# Fitting a minibinder to 5-formyltetrahydrofolate cyclo-ligase

How can a small protein grip a surface that is both charged and greasy? The site on this Bacteroidales 5-formyltetrahydrofolate cyclo-ligase mixes lysines and arginines with leucines, isoleucines, a tyrosine and an aspartate. A binder has to cover the nonpolar groups without stranding the charges away from water. All structures and binding effects here come from computation, not from laboratory measurement.

Target sequence: MERKKELRKLMASLKIRHASSTLQKLQSAKILAALEAHPAFRAATTVLLYHSLKDEVDTHAFIRKWSNEKRILLPVVVGDELELRLYTGPEDMATGTYGIEEPVGETFTDYADIDFIAVPGVAFDRKGNRLGRGKGYYDRLLPRIPAAYKAGICFPFQIVEEVPAEAFDICMDIIITSNEDELSHPHHPLPPCDRE

Starting binder sequence: QKKKKKKELKKAYKKAKKALGKKPNSKKAIKKLVKVGLAALDYYVDYQDDDPFIYEIMKGVLKNPKRLKALKKYISKERYEAILAAQ

This is the structural model for those sequences.
């Protein structure tokens, strides 16, 4: 879609300008502090996280921290889909394409056991809609884990007025960012997602 | 087509950077860098290719003040202002 492509171009530009900044590090810490304080995260036993790219909320230390207390899963791309793998420590990561680390732990298939997911995105809106990079990996995964509490995590610049939404797009239950006055604050519940 | 586009982007970037190294204030070289940067952005969005060299091309425009200023002529006012407001 033209609107989605234009929004992805803008967000890619903003991500590059934001990447590797002191602000990125500060905001990542605030976002993840809010994430770990959230009641749904605290109650969760099995948590699906993601191993962040350099321009995303920096999850690396968060993964290591919570792997000591929770069952942590990380996704890896296999073909057109995400496969979920257990993370129990640094030995469950290996260097892949372009020097990007990928999870190599035990494959996990008990999707009904997943209590909580932290979801990356290019952009989010106030209704809980999410724009991905365009390959549909999370769009195919999320319907398979309908019981999981879905937290979109992003920097403040990634919250836009409207994400172009389609009928099959899955909404986030909450959006967590580093701006406590915005949509992701636990005291401001999201409106119902406009779905068919 | 993906591999061909990436090869062309890398070649164009290297040539424009070499020209700018010889003549740092060349308006012609800066224009070429900005155009290659926009093409790299389209490529990145179209193919989701995380090749660090494609990232370097885009960064070379977006994090350089002179090149970012030159970008203004090639994108909408709203998009340019949004890019400037980002921290």
């Amino acid at each position: 879609m033209e609107r989605k492509k234009e929004l992805r171009k803008l967000m890619a530009s903003l991500k590059i300008r934001h990447a590797s900044s002191t602000l990125q590090k500060l905001q990542s810490a605030k976002i993840l502090a809010a994430l770990e304080a959230h009641p749904a995260f605290r109650a969760a036993t099995t948590v699906l996280l993601y191993h962040s790219l350099k321009d995303e909320v920096d999850t690396h230390a968060f993964i290591r921290k919570w792997s000591n207390e929770k069952r942590i899963l990380l996704p890896v791309v296999v073909g057109d889909e995400l496969e979920l793998r257990l993370y129990t420590g640094p030995e469950d990561m290996a260097t892949g394409t372009y020097g990007i680390e990928e999870p190599v732990g035990e494959t996990f298939t008990d999707y009904a056991d997943i209590d909580f997911i932290a979801v990356p995105g290019v952009a989010f809106d106030r209704k809980g809609n999410r724009l991905g990079r365009g390959k549909g990996y999370y769009d195919r995964l999320l319907p398979r884990i309908p019981a999981a509490y879905k937290a979109g995590i992003c920097f403040p610049f990634q919250i836009v007025e409207e994400v172009p939404a389609e009928a099959f797009d899955i909404c986030m239950d909450i959006i967590i960012t580093s701006n406590e006055d915005e949509l992701s604050h636990p005291h401001h519940p999201l409106p119902p997602c406009d779905r068919e | 087509q993906k591999k061909k586009k990436k090869k062309e982007l890398k070649k164009a970037y290297k040539k424009a950077k070499k020209a700018l190294g010889k003549k740092p204030n060349s308006k012609k070289a800066i224009k070429k860098l900005v155009k290659v940067g926009l093409a790299a952005l389209d490529y990145y969005v179209d193919y989701q290719d995380d090749d660090p060299f494609i990232y370097e091309i885009m960064k070379g425009v977006l994090k350089n003040p002179k090149r970012l200023k030159a970008l203004k002529k090639y994108i909408s006012k709203e998009r340019y202002e949004a890019i400037l407001a980002a921290q």

In the 87-residue starting binder, helices 2, 3 and 5 meet a helical stretch of the target running from K5 to R17. The loop between binder helices 2 and 3 reaches target Y98, R133 and K135. Each trial mutates the reference, meaning the best design so far, and is compared with it.

## Trial 1: D50R and R79M

Versus the starting design, D50R with R79M is predicted to bind far better. In the binder's loop, D50 forms a salt bridge with target R133. R50 instead lies against target L53 and I100 and pairs with target D55, although its charge sits near R133. Binder Y44 loses its hydrogen bond to R133.

On helix 5, R79 holds a positive charge close to target K9, whereas M79 offers that lysine a neutral surface. Added nonpolar contact and relief of repulsion are both plausible causes, and their shares cannot be separated. This variant becomes the reference.

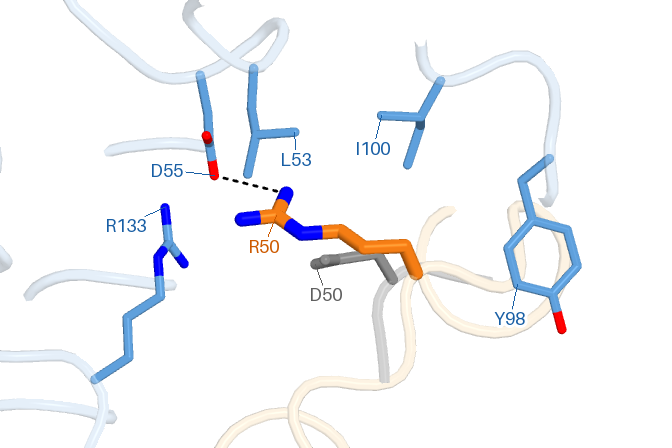
D50R near target L53, D55, Y98, I100 and R133, with the old side chain gray, the new one orange and target residues blue. These views use one predicted model apiece and draw its polar contacts as dashes; the text follows the consensus of the predictions, so the two can differ.

## Trial 2: L41S

All told, the L41S variant is predicted to bind about as well as the reference. L41, on binder helix 2, rests against target K9, while the small serine only grazes it. That contact appears to contribute little. The reference keeps L41.

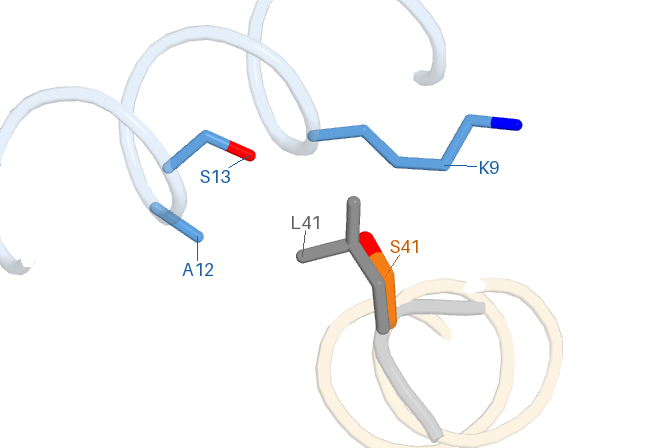
L41S with target K9, A12 and S13.

## Trial 3: Y47D and M79V

The prediction is that Y47D with M79V greatly weakens binding. Binder Y47, on helix 2, only brushes target K135, and aspartate finds no lasting partner. V79 gives up methionine's contact with target K9 and just skims L10. Valine may be too short, but the new charge at 47 could also matter. Neither mutation is kept.

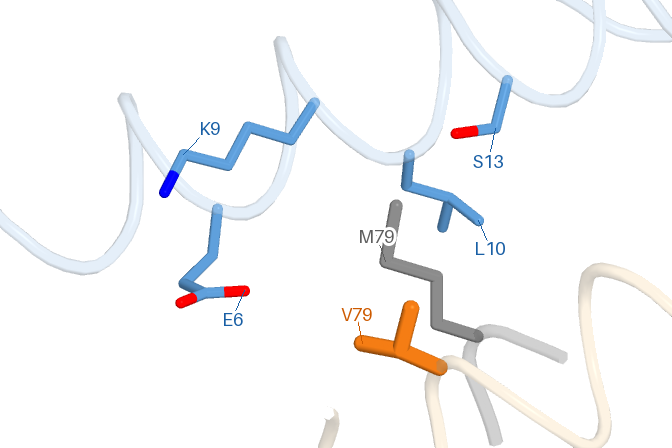
M79V with target E6, K9, L10 and S13.

## Trial 4: P52V and I83M

The modelled interaction of the P52V and I83M variant is far weaker than the reference's. Binder P52, on helix 3, sits against target Y98. I83, on helix 5, touches target S13 and makes a backbone hydrogen bond to R17. The variant cannot be placed reliably, so its contacts are unknown. Losing proline's rigidity or isoleucine's branched shape could be responsible, and both mutations are dropped.

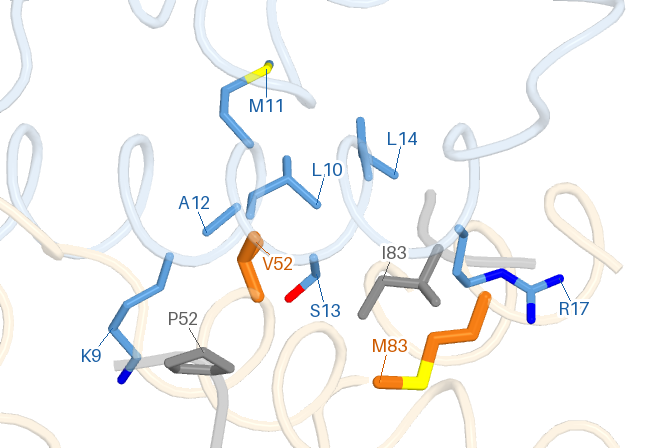
I83M and P52V, laid onto the earlier design's pose, with target K9, L10, M11, A12, S13, L14 and R17.

## Trial 5: D42N and K63E

Versus the reference, D42N with K63E is predicted to bind worse. On binder helix 2, neutralizing D42 reduces a salt bridge with target K9 to a hydrogen bond. Binder K63 lies along target I16 and donates a hydrogen bond to the backbone of A19. Glutamate cannot act as that donor and hardly reaches I16. Either loss could explain the result, and the reference stands.

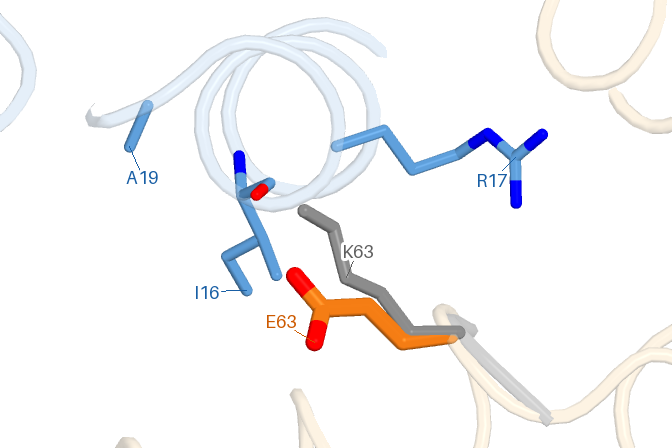
K63E with target I16, R17 and A19.

## Trial 6: D49N

All told, the D49N variant is predicted to bind much more weakly. D49, in the binder's loop, hydrogen-bonds to target Y98, which asparagine scarcely contacts. Binder K6 also loses its bond to Y98, and binder Y44 replaces R50 as the partner of target D55. Because the two side chains are nearly the same size, the carboxylate itself probably helps organize this region. D49 stays.

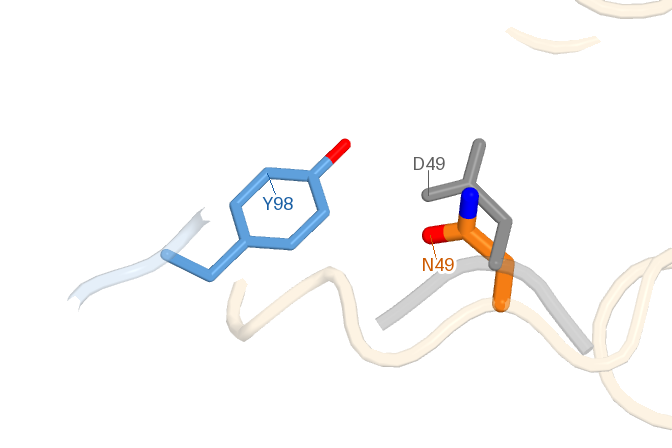
D49N with target Y98.

## Trial 7: Q48E and L62A

The expectation is that Q48E with L62A sharply weakens binding. In the binder's loop, Q48 touches target R133 and K135 and hydrogen-bonds to the R133 backbone. Glutamate stays against R133 but exchanges the other contacts for a salt bridge to it.

On helix 3, A62 keeps its backbone hydrogen bond to target R17 and touches that residue, but loses leucine's cover of S13 and I16. Binder K63 also lets go of target A19. The lost packing may outweigh the new charge pair, though neither mutation is tested alone. Both are discarded.

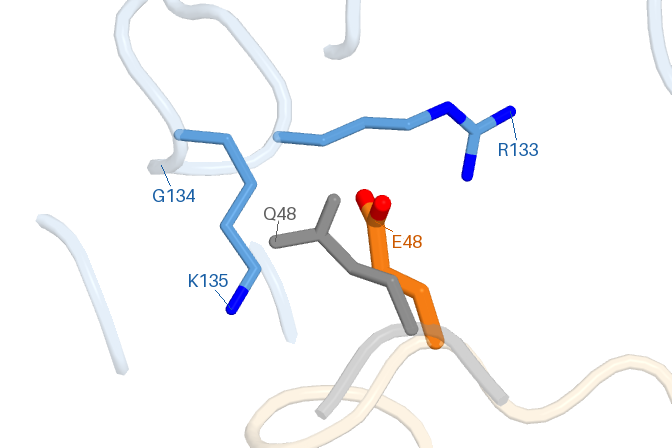
Q48E with target R133, G134 and K135.

## Trial 8: K59L

The K59L variant's computed interaction loses strength against the reference. On binder helix 3, both lysine and leucine touch target I16. Elsewhere, binder I83 loses its backbone hydrogen bond to target R17, while Y44, Y55 and K63 gain contacts. These shifts give no clear cause, but a more hydrophobic side chain is not automatically a better neighbor for I16. K59 stays.

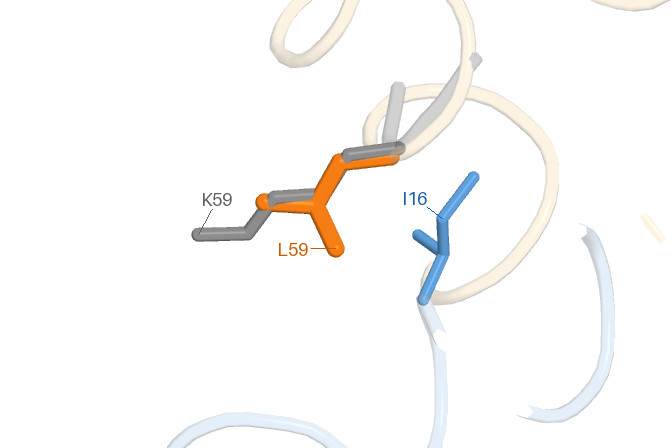
K59L with target I16.

## Trial 9: M58T

Versus the reference, M58T is predicted to bind worse. This helix 3 position still touches target I16. Binder L41 gains contact with target A12 and S13, and target D55 again switches from R50 to Y44. Threonine is shorter and less suited to a helix than methionine, so it may support the binding face less well. M58 is retained.

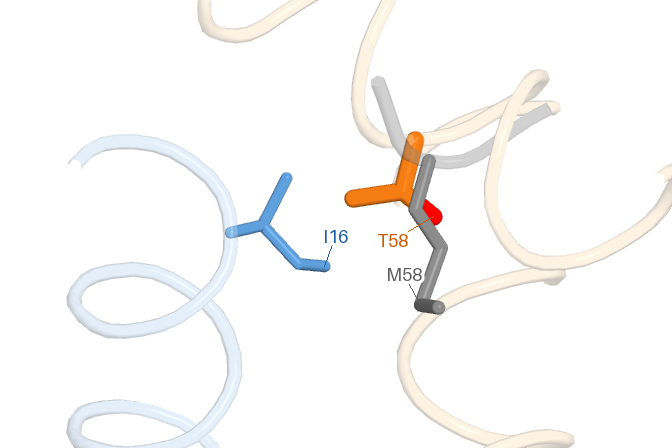
M58T with target I16.

## Trial 10: D49G

All told, the D49G variant is predicted to bind far more weakly. Glycine leaves this loop position without its hydrogen bond to target Y98 or any other persistent contact, and target D55 once more trades R50 for Y44. Glycine may loosen the loop, but the loss it shares with D49N is the carboxylate, which makes that the likelier cause. D49 stays.

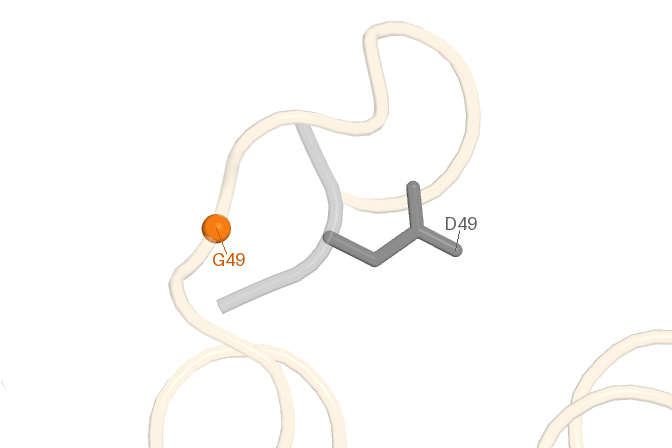
D49G, with the old binder laid onto the new pose and no target residue close enough to be drawn.

## Trial 11: M58F and M79S

The prediction is that M58F with M79S weakens binding substantially. Binder F58 reaches target S13 as well as I16, while L62 loses S13, suggesting crowding. S79 leaves target K9 and only grazes L10, much as valine does. Binder K63 loses its bond to target A19 and R50 its salt bridge, although Y44, I83 and Q87 gain contacts. Bulk at 58 or shortness at 79 could be the cause, and both methionines remain.

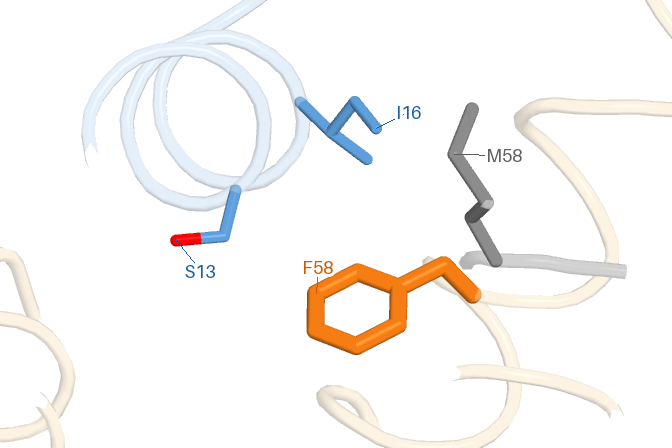
M58F with target S13 and I16.

## Trial 12: Y47N

The modelled interaction of the Y47N variant keeps roughly the strength of the reference. Tyrosine and asparagine both make only glancing contact with target K135, so this helix 2 ring seems dispensable. The drop in trial 3 therefore more likely reflects M79V or aspartate's charge. The reference keeps Y47.

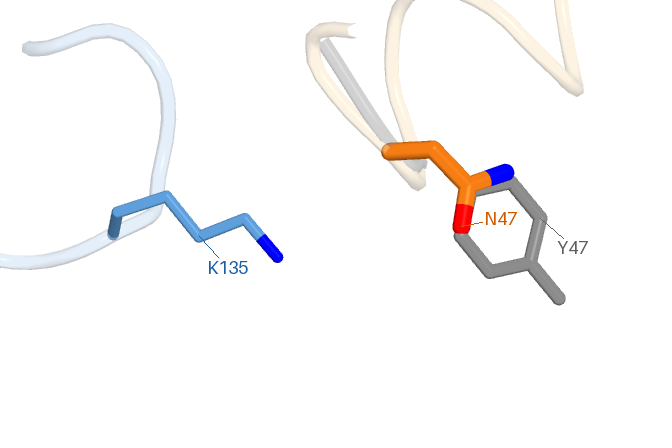
Y47N with target K135.

## Trial 13: D42E and K59L

Versus the reference, D42E with K59L is predicted to bind far worse. The variant has no trustworthy placement, so the fate of binder D42's salt bridge to target K9 and K59's contact with I16 is unknown. K59L alone costs less, which suggests that the longer acid adds to the damage, at least in this combination. Neither is kept.

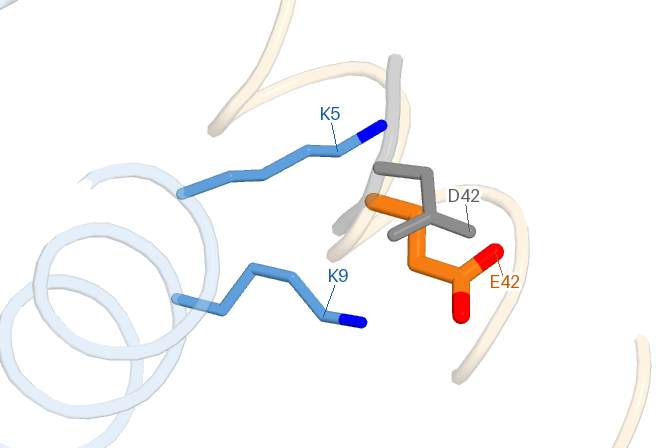
D42E, laid onto the earlier design's pose, with target K5 and K9.

## Trial 14: R50K and L68I

All told, the R50K and L68I variant is predicted to bind much like the reference. Binder K50 retains contact with target L53 and I100, but has neither the salt bridge to D55 nor the close approach to R133's charge. On helix 4, leucine and isoleucine alike just skim target R17. Binder Y55 and Q87 gain contact with target K54 and R17, respectively. The long hydrocarbon stem at 50 may matter more than its charge pairing. The reference is unchanged.

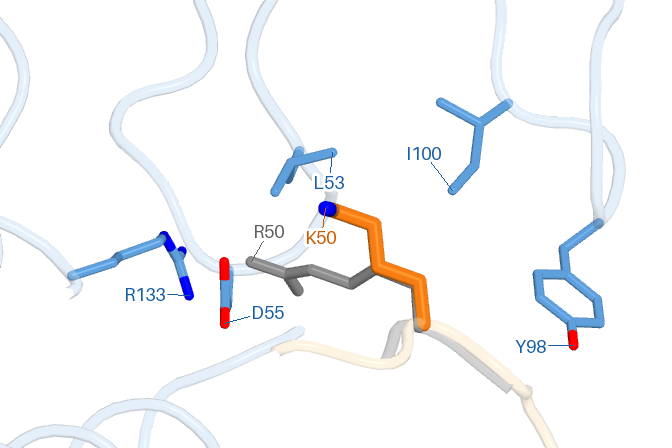
R50K with target L53, D55, Y98, I100 and R133.

## Trial 15: L41N and K63E

The expectation is that L41N with K63E greatly weakens binding. Binder N41 replaces nonpolar contact with target K9 by a hydrogen bond to its backbone. E63 loses both target I16 and A19, and target D55 passes from R50 to Y44. Position 41 tolerates serine and both K63E variants fare poorly, so suspicion falls on K63E, although it is never isolated. Both mutations are dropped.

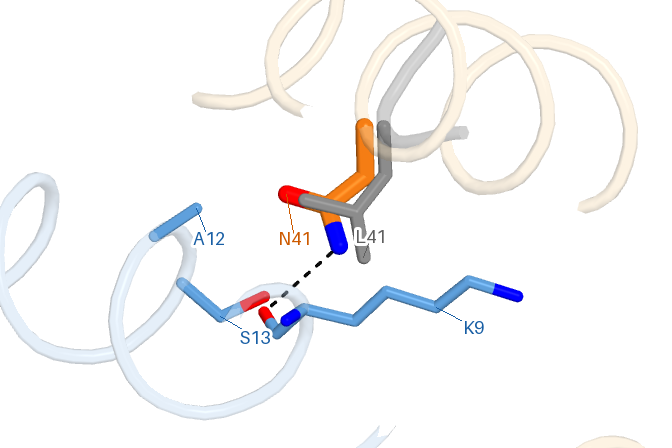
L41N with target K9, A12 and S13.

## Trial 16: Q48D

The Q48D variant's predicted interaction gains strength over the reference. In the binder's loop, aspartate gives up glutamine's hydrogen bond to the target R133 backbone and its contact with K135, but forms a salt bridge with R133 while staying against it. Binder Y44 regains its bond to R133, I83 touches target L14 and Q87 touches R17. R50 loses its pairing with target D55.

A short acid appears to suit R133 well. Glutamate also forms this bridge in trial 7, so that decline may stem from its extra length or from L62A. Q48D joins D50R and R79M in the new reference.

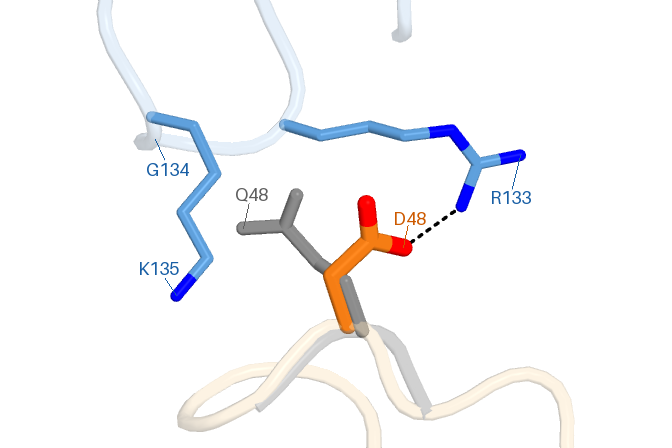
Q48D with target R133, G134 and K135.

## Trial 17: L62V

Versus the new reference, L62V is predicted to bind about equally well. On binder helix 3, valine preserves the contacts with target S13 and I16 and the backbone hydrogen bond to R17, and also leans against R17. Unlike alanine, it seems large enough to cover this patch. The reference keeps L62.

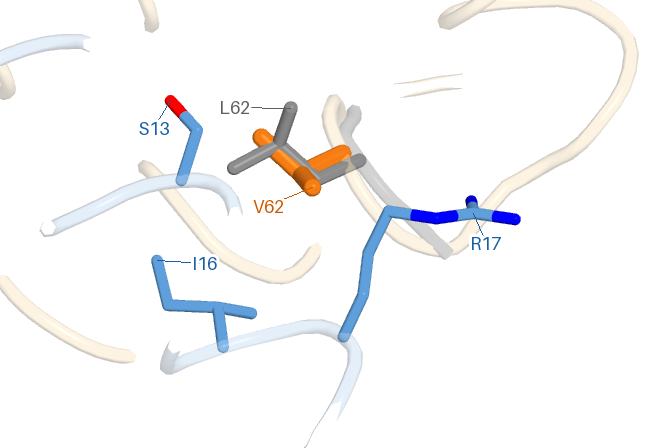
L62V with target S13, I16 and R17.

## Trial 18: L41K and Q87L

All told, the L41K and Q87L variant is predicted to bind far more weakly. Binder L41 ordinarily touches target K9, and the terminal Q87 touches R17, but the variant has no dependable pose. Lysine beside K9 could be repulsive, although an effect of Q87L cannot be excluded. Neither is kept.

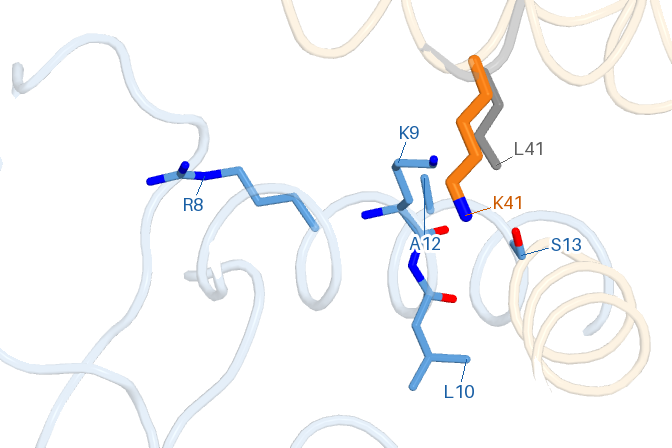
L41K, laid onto the earlier design's pose, with target R8, K9, L10, A12 and S13.

## The resulting design

The best design comes from trial 16 and carries Q48D, D50R and R79M. It is predicted to bind far better than the start, with a confidently modelled interface.

Final binder sequence: QKKKKKKELKKAYKKAKKALGKKPNSKKAIKKLVKVGLAALDYYVDYDDRDPFIYEIMKGVLKNPKRLKALKKYISKEMYEAILAAQ

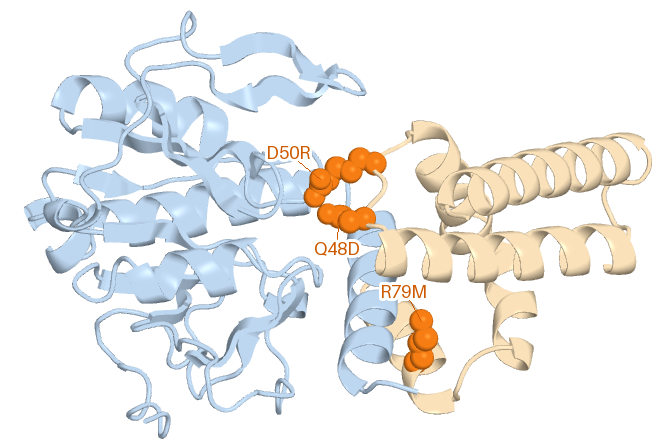
The whole final complex, with the target pale blue, the binder pale orange and side chains that differ from the start as orange spheres.

## What this target wants

Along the target's helical stretch, the predictions favor acids facing the lysines, with binder D42 at K9 and D46 at K5, though the latter is untested. Position 79 appears to suit a long, neutral side chain against target K9 and L10. Around target I16, the favored binder residues are M58, K59, K63 and leucine or valine at 62. Binder I83 covers target S13 and L14.

In and beside the binder's loop, the predictions favor aspartate at 48 for target R133, arginine or lysine at 50 against L53 and I100, and P52 beside Y98. Aspartate is also favored at 49, even though its hydrogen bond to Y98 is not among the final design's contacts.

Binder positions 41 and 47 tolerate serine and asparagine, respectively. The clearest mutations to avoid are D49N and D49G, followed by M58T and K59L. Paired mutations also caution against an acid at 63, short side chains at 79, alanine at 62 and added positive charge beside target K9.